Q: The target is the UPF0102 protein O6P33_00040 from Gammaproteobacteria, and the binder is a nanobody.

Target sequence: MRRRLTKHLKIGKAAEQHALNHLKKSGLSIITQNWSCRFGEIDLIMLEQETVVFVEVRYRKNTHFGGALDSINQAKRDKLVRTAEVFLNEYPQWLEHSCRFDVITAQPCTAQVFNLDWIQDAFET

Starting design: QLQLVESGGGLVQAGGSMRLSCAASRNVESDILGWHRQAPGKQRELVAKILLDRAYYADSVKGRFTISRDNTKNTVYLQMNSLKVEDTAVYYCAAKRVFSSPDYWGQGTQVTVSS

Folding the sequences together gives this model.
């Protein structure tokens, strides 16, 4: 029972790896991945020129909503923002850089392929 | 939304000290707070930033300037010691949420360092 999450973890890792590869092809470089603190975890932290890009990768099986405007709820958003703040506090060299938070939704297309939807600057307020 | 008001500027002799204050109209505990300056004929440049309890300083001011904050007063400070004539500038307070918010700026306070 407690081991039943292994398949979900592997699918989440595959989606994360696809997102990372897509971002690299788009010209971003990795700073770190799966960075965590007591408030949460950020899947990917990337660099685009002078901008630090924090990325949440979401795996989605459900396609009934017709448009993937499945925004992260406010509680999860607050945790991700706090986690990014802790990252910047621990690595203050990045404080001189612009920051943004992106969301990538990975939807299975076939058994072996993901459709990626990349929403840049998803936490704009 | 957010208003920033600087104070504490003025005329000071080289080698002297001065403390700038910036009062915010709302809680700024989670904001990146900073000081920038613009000397005549030059581009605005970063002086210092603070997020939570960690600060970053421009090389030209390291060891002489200290940024700090008082969250109970929604105020950020810049303590400037060992002032030089080249520190003469208009000093601007800035605030930004970490993600995707506009930068907010004060109107600036003049600091003039005489030789």
């Amino acid at each position: 029972m407690r081991r039943r999450l292994t398949k979900h973890l592997k699918i989440g890792k595959a989606a994360e790896q696809h997102a990372l590869n897509h971002l690299k092809k788009s010209g971003l470089s990795i700073i770190t991945q799966n960075w965590s603190c007591r408030f949460g975890e950020i899947d990917l932290i990337m660099l685009e020129q002078e901008t630090v890009v924090f990325v949440e990768v979401r795996y989605r099986k459900n396609t009934h909503f017709g448009g993937a405007l499945d925004s992260i709820n406010q509680a999860k958003r607050d945790k991700l923002v706090r986690t990014a703040e802790v990252f910047l506090n621990e690595y203050p060299q990045w404080l001189e850089h612009s920051c943004r938070f992106d969301v990538i939704t990975a939807q299975p297309c076939t058994a072996q392929v993901f459709n990626l939807d990349w929403i840049q600057d998803a936490f704009e307020t | 939304q957010l208003q920033l008001v600087e104070s504490g500027g003025g005329l000071v002799q080289a080698g002297g000290s001065m403390r700038l204050s910036c009062a915010a109209s709302r809680n700024v505990e989670s904001d990146i707070l900073g000081w920038h300056r613009q000397a005549p004929g030059k581009q605005r440049e970063l002086v210092a930033k603070i997020l939570l309890d960690r600060a970053y300083y421009a090389d030209s001011v390291k060891g002489r300037f200290t940024i700090s904050r008082d969250n109970t007063k929604n105020t950020v400070y810049l303590q400037m010691n060992s002032l030089k004539v080249e520190d003469t500038a208009v000093y601007y307070c800035a605030a930004k949420r970490v993600f995707s918010s506009p930068d907010y700026w004060g109107q600036g306070t003049q600091v003039t360092v005489s030789s």

How does this design sit on the target?

A: The structures and outcomes here are all computed predictions, not experimental measurements. Numbering runs sequentially along each chain, without an antibody scheme.

The binder's CDR2 loop lies along the target's helical stretch from Glu85 to Glu96, while Ile32 in CDR1 touches target Leu95. From CDR3, Phe99 reaches into a largely hydrophobic pocket between helix and strands.

Q: Binder Phe99 contacts target Phe54, Val81, Ala84, Cys99, Arg100 and Phe101. Does F99L reduce predicted affinity?

A: Yes, it does, and no reliable pose emerges. Leucine probably fills the pocket less fully than the aromatic ring.

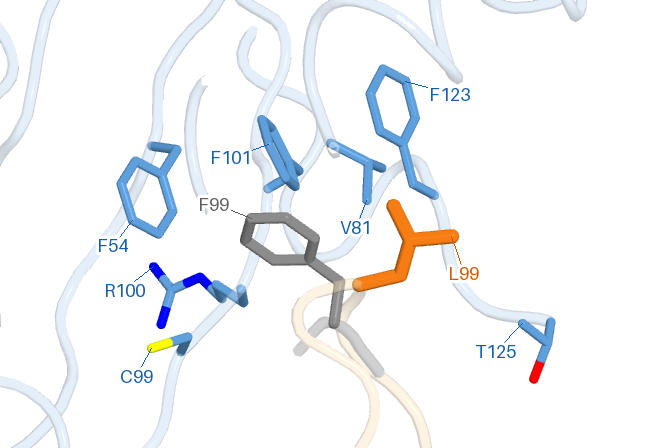
F99L is shown among target Phe54, Val81 and Phe101, with the old side chain gray, the new one orange and target residues blue. Each close-up shows one of several predicted models, with close polar atoms joined by dashes; the text follows the consensus of the predictions, so the two can differ.

Q: Binder Ile32 rests against target Leu95. Is I32F beneficial, detrimental or neutral?

A: Detrimental, by prediction. The binder cannot be placed with confidence, so crowding by the larger ring is only a guess.

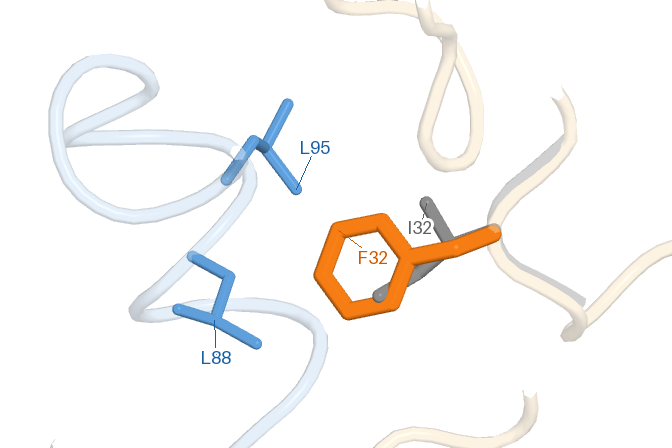
I32F is overlaid on the earlier design's pose, beside target Leu88 and Leu95.

Q: Binder Tyr56 hydrogen-bonds to target Glu96, and binder Val98 touches target Glu85 and Leu88. Is Y56F/V98W favourable?

A: No, it is predicted to be unfavourable, with an uncertain pose. The lost hydroxyl, the bulky tryptophan or both could be responsible.

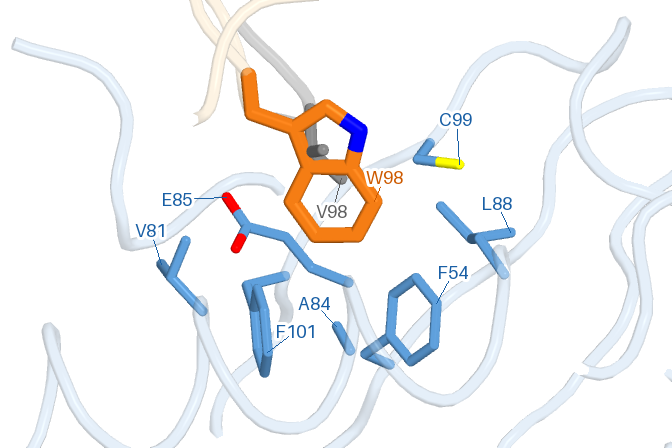
V98W is shown with target Ala84, Glu85 and Leu88.

Q: Binder Arg54 hydrogen-bonds to target Asn89 and touches Pro92. Does R54L raise, lower or preserve binding?

A: It lowers predicted binding and leaves no dependable pose. A hydrophobic side chain may suit this partly polar spot poorly.

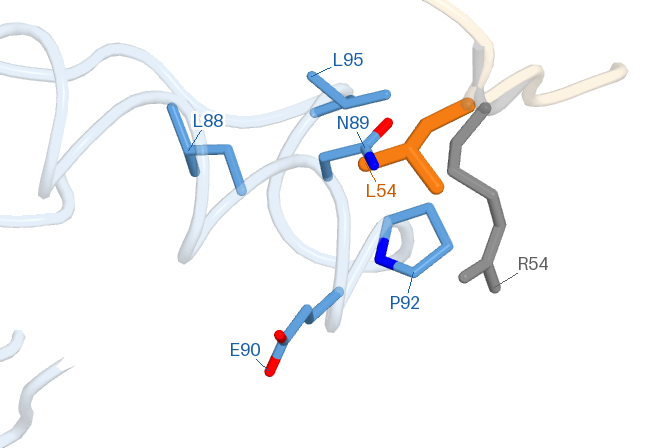
R54L is overlaid on the earlier design's pose, near target Asn89 and Pro92.

Q: Does R54T, at that same arginine, reduce affinity?

A: No, predicted affinity is about the same, so the starting design remains the current lead. Threonine keeps the contacts and adds a hydrogen bond to target Asn89, suggesting that arginine's charge is dispensable.

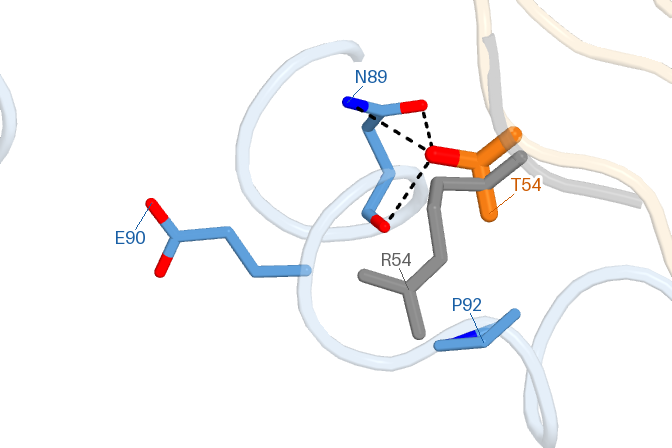
R54T is shown with target Asn89, Glu90 and Pro92.

Q: Binder Leu52 lies against target Glu85 and Asn89. Which label fits L52F: beneficial, detrimental or neutral?

A: Beneficial in the prediction, and it becomes the current lead. Phenylalanine touches the same residues, perhaps covering the helix more broadly, and binder Tyr56 gains contact with target Gln93.

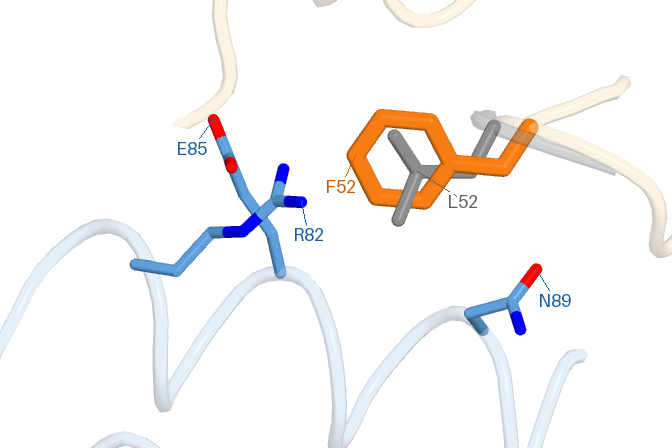
L52F is shown with target Arg82, Glu85 and Asn89.

Q: Binder Ser30 only grazes target Glu85. Is S30R favourable?

A: Yes, the predicted gain is large, and the mutation is carried forward. Arg30 forms a salt bridge with Glu85, which apparently outweighs the nearby positive charge of target Arg82. Binder Val98 loses a contact with target Cys99.

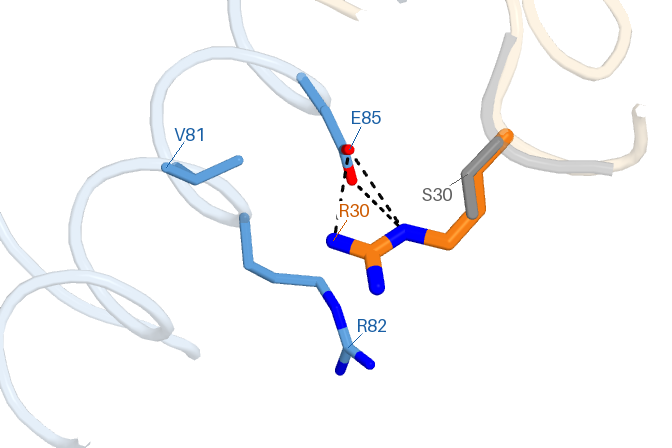
S30R is shown with target Val81, Arg82 and Glu85.

Q: Binder Tyr56 now touches target Pro92, Gln93, Leu95 and Glu96, while binder Asp103 has no steady contact. What does Y56V/D103E do to binding?

A: It roughly preserves predicted binding, and the current lead stays. Val56 touches Pro92 and Glu96 without the hydrogen bond, Glu103 finds no steady partner, and binder Lys49 loses its packing against Leu95. The tyrosine's hydrogen bond seems optional.

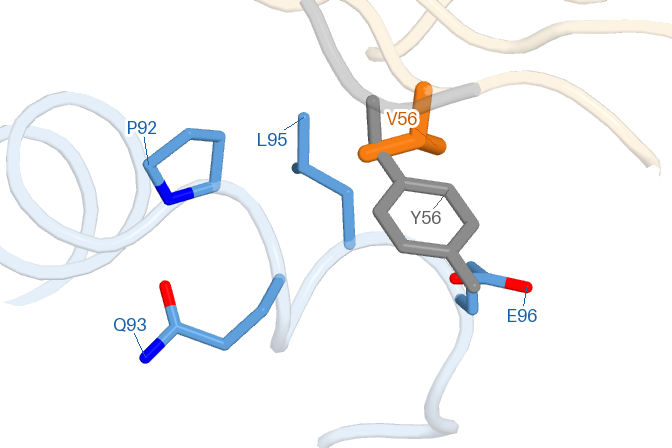
Y56V is shown with target Pro92, Gln93, Leu95 and Glu96.

Q: Binder Arg30 pairs with target Glu85. Does R30L reduce affinity?

A: Yes, predicted affinity falls sharply, and the pose becomes uncertain. Leucine cannot form a salt bridge, which supports the idea that charge matters here.

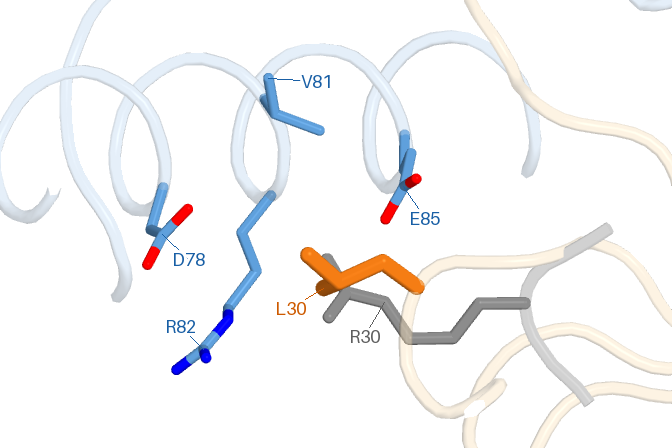
R30L is shown with target Asp78, Arg82 and Glu85.

Q: Y56A removes the binder ring that spans target Pro92 to Glu96. How would you label it?

A: Detrimental to predicted binding. Alanine only brushes Pro92 and Leu95 and is probably too small to cover this patch, although binder Lys49 gains contact with Glu96.

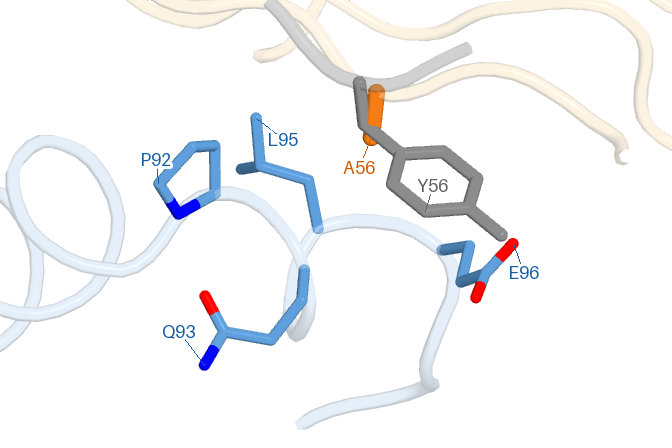
Y56A is shown beside target Pro92, Leu95 and Glu96.

Q: Is Y56M a favourable replacement for that same tyrosine?

A: It is predicted to be neutral and is not kept. Methionine lies against target Leu95 and Glu96, and binder Val98 picks up target Cys99. An uncharged side chain of sufficient size can apparently stand in for the ring.

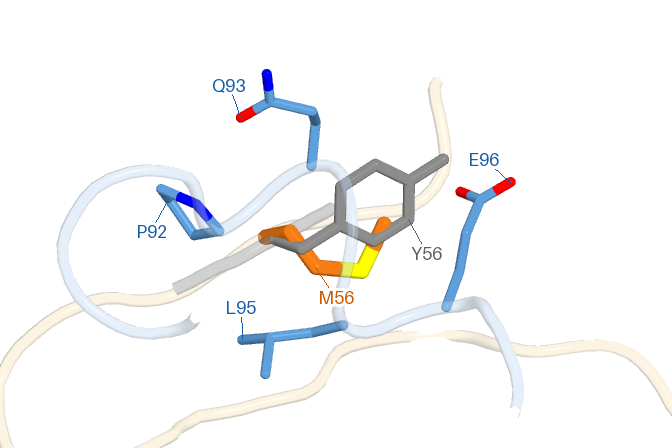
Y56M is shown near target Gln93, Leu95 and Glu96.

Q: Binder Ile32 still touches target Leu95. On the current lead, does I32F raise, lower or preserve binding?

A: It greatly lowers predicted binding. The ring reaches both target Leu88 and Leu95, and binder Arg54 gains a hydrogen bond to the backbone of target Asn89. These contacts do not explain the drop.

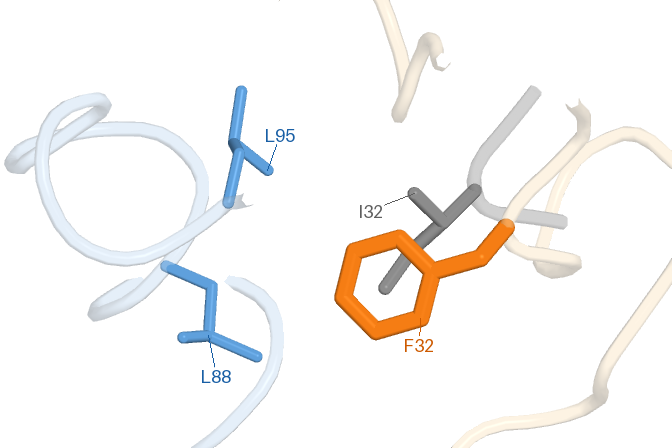
I32F is shown with target Leu88 and Leu95.

Q: Binder Phe52 covers target Glu85 and Asn89. Does F52R reduce affinity?

A: Yes, in the prediction it does. Arginine scarcely reaches Asn89 and makes no salt bridge with Glu85, which binder Val98 now touches. The lost packing is the likely cost.

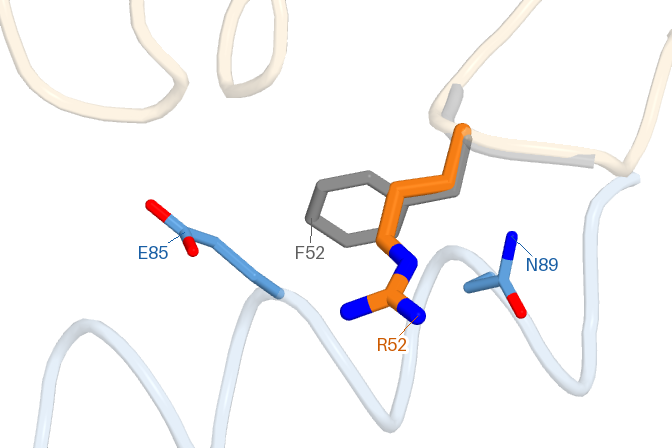
F52R is shown with target Glu85 and Asn89.

Q: Binder Leu51 nestles among target Glu85, Leu88 and Leu95. Is L51Y beneficial, detrimental or neutral?

A: Strongly detrimental, as modelled. Tyr51 keeps both leucines, but it and binder Phe52 lose Glu85, while binder Asp53 and Arg54 lose contacts with target Asn89. Binder Lys49 gains a salt bridge to target Glu96, and binder Tyr56 a hydrogen bond to target Pro92's backbone. The larger ring may push CDR2 out of position.

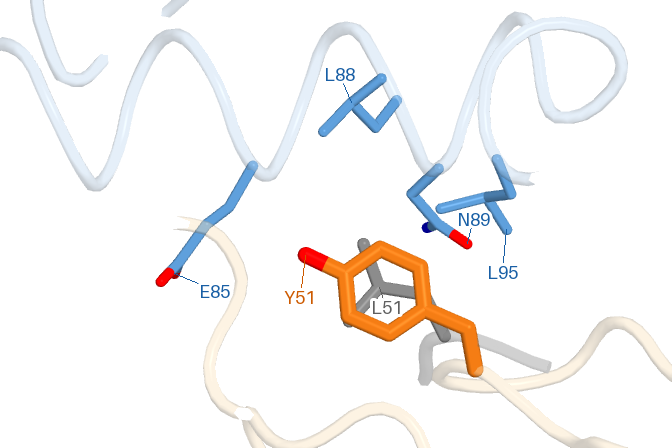
L51Y is shown with target Glu85, Leu88, Asn89 and Leu95.

Q: Back at binder Tyr56, which hydrogen-bonds to target Glu96, is Y56K favourable?

A: No, it is predicted to be very unfavourable. Lysine only skims target Pro92, Gln93 and Glu96, though binder Val98 gains target Cys99. Since methionine is tolerated, the charge is the likely problem, even beside a glutamate.

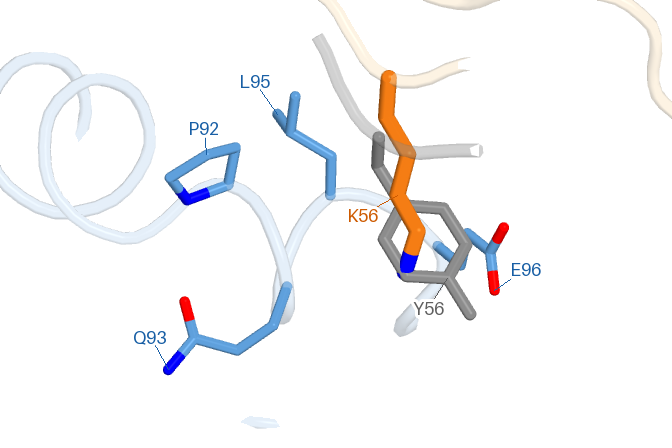
Y56K is shown with target Pro92, Gln93 and Glu96.

Q: Binder Arg54 rests on target Asn89 and Pro92, and binder Ser101 lightly touches target Glu124. What does R54G/S101R do to binding?

A: It raises predicted binding, and both mutations join the current lead. Arg101 forms a salt bridge with Glu124 and a backbone-to-backbone hydrogen bond with target Thr125. The backbones of binder Gly54 and Asp53 hydrogen-bond to Asn89. Either mutation could contribute, and this trial cannot separate them.

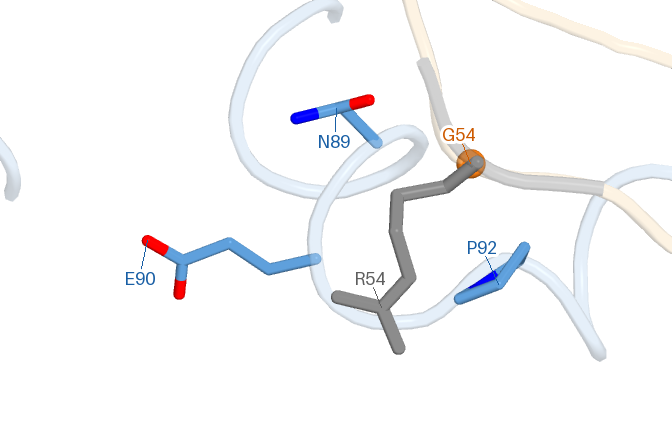
R54G is shown with target Asn89, Glu90 and Pro92.

Q: I32V shortens the binder side chain that meets target Leu95. Does it reduce affinity?

A: No, predicted affinity is about the same, and Ile32 stays. Valine still reaches Leu95, which may be all this position needs, and binder Val98 gains contact with target Cys99.

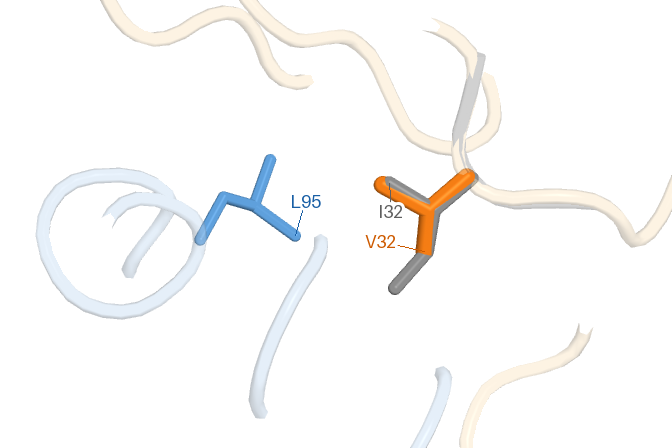
I32V is shown beside target Leu95.

Q: Binder Gly54 hydrogen-bonds to target Asn89, and binder Val98 touches target Leu88. Which label fits G54L/V98K?

A: Strongly detrimental in the prediction, with no trustworthy pose. Leucine at 54 is also unfavourable in an earlier trial, and lysine would bring charge to a hydrophobic contact, but neither can be singled out.

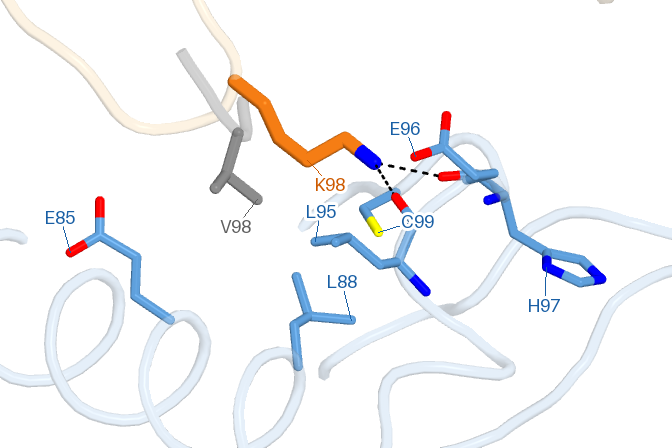
V98K is shown with target Glu85, Leu88 and Leu95.

Q: Which design ranks highest overall?

A: The one carrying S30R/L52F/R54G/S101R. It is predicted to bind far better than the start, with a confidently modelled interface.

Its sequence: QLQLVESGGGLVQAGGSMRLSCAASRNVERDILGWHRQAPGKQRELVAKILFDGAYYADSVKGRFTISRDNTKNTVYLQMNSLKVEDTAVYYCAAKRVFSRPDYWGQGTQVTVSS

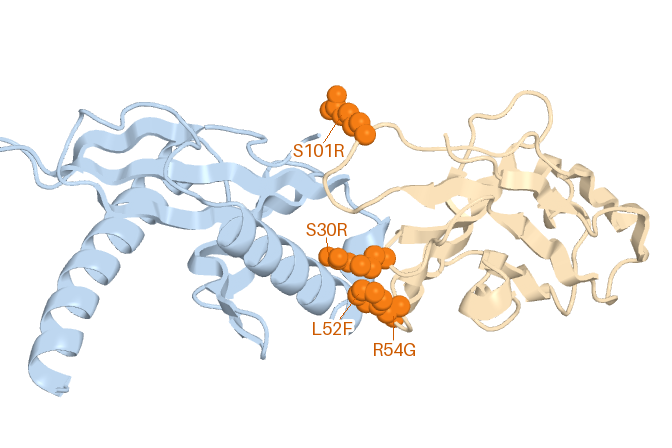
The whole final complex is shown with the target pale blue, the binder pale orange and the side chains that differ from the start as orange spheres.

Q: What does this target want from a binder?

A: The predictions favour a closely fitted hydrophobic centre: binder Phe99 in the pocket, Leu51 and Val98 against target Leu88, isoleucine or valine at 32 against target Leu95, and Phe52 over target Glu85 and Asn89.

Around it, they favour binder Arg30 paired with target Glu85, and hydrogen bonds from binder Asp53 to target Asn89. Binder Gly54 and Arg101 are favoured as a pair, with the arginine reaching target Glu124. Position 56 appears to want an uncharged side chain larger than alanine, such as tyrosine or methionine.

On the binder, they argue against phenylalanine at 32, tyrosine at 51, leucine at 30, 54 or 99, and positive charge at 52 or 56. A nearby glutamate is not enough to justify a basic residue: the added positive charges that are carried forward both form modelled salt bridges.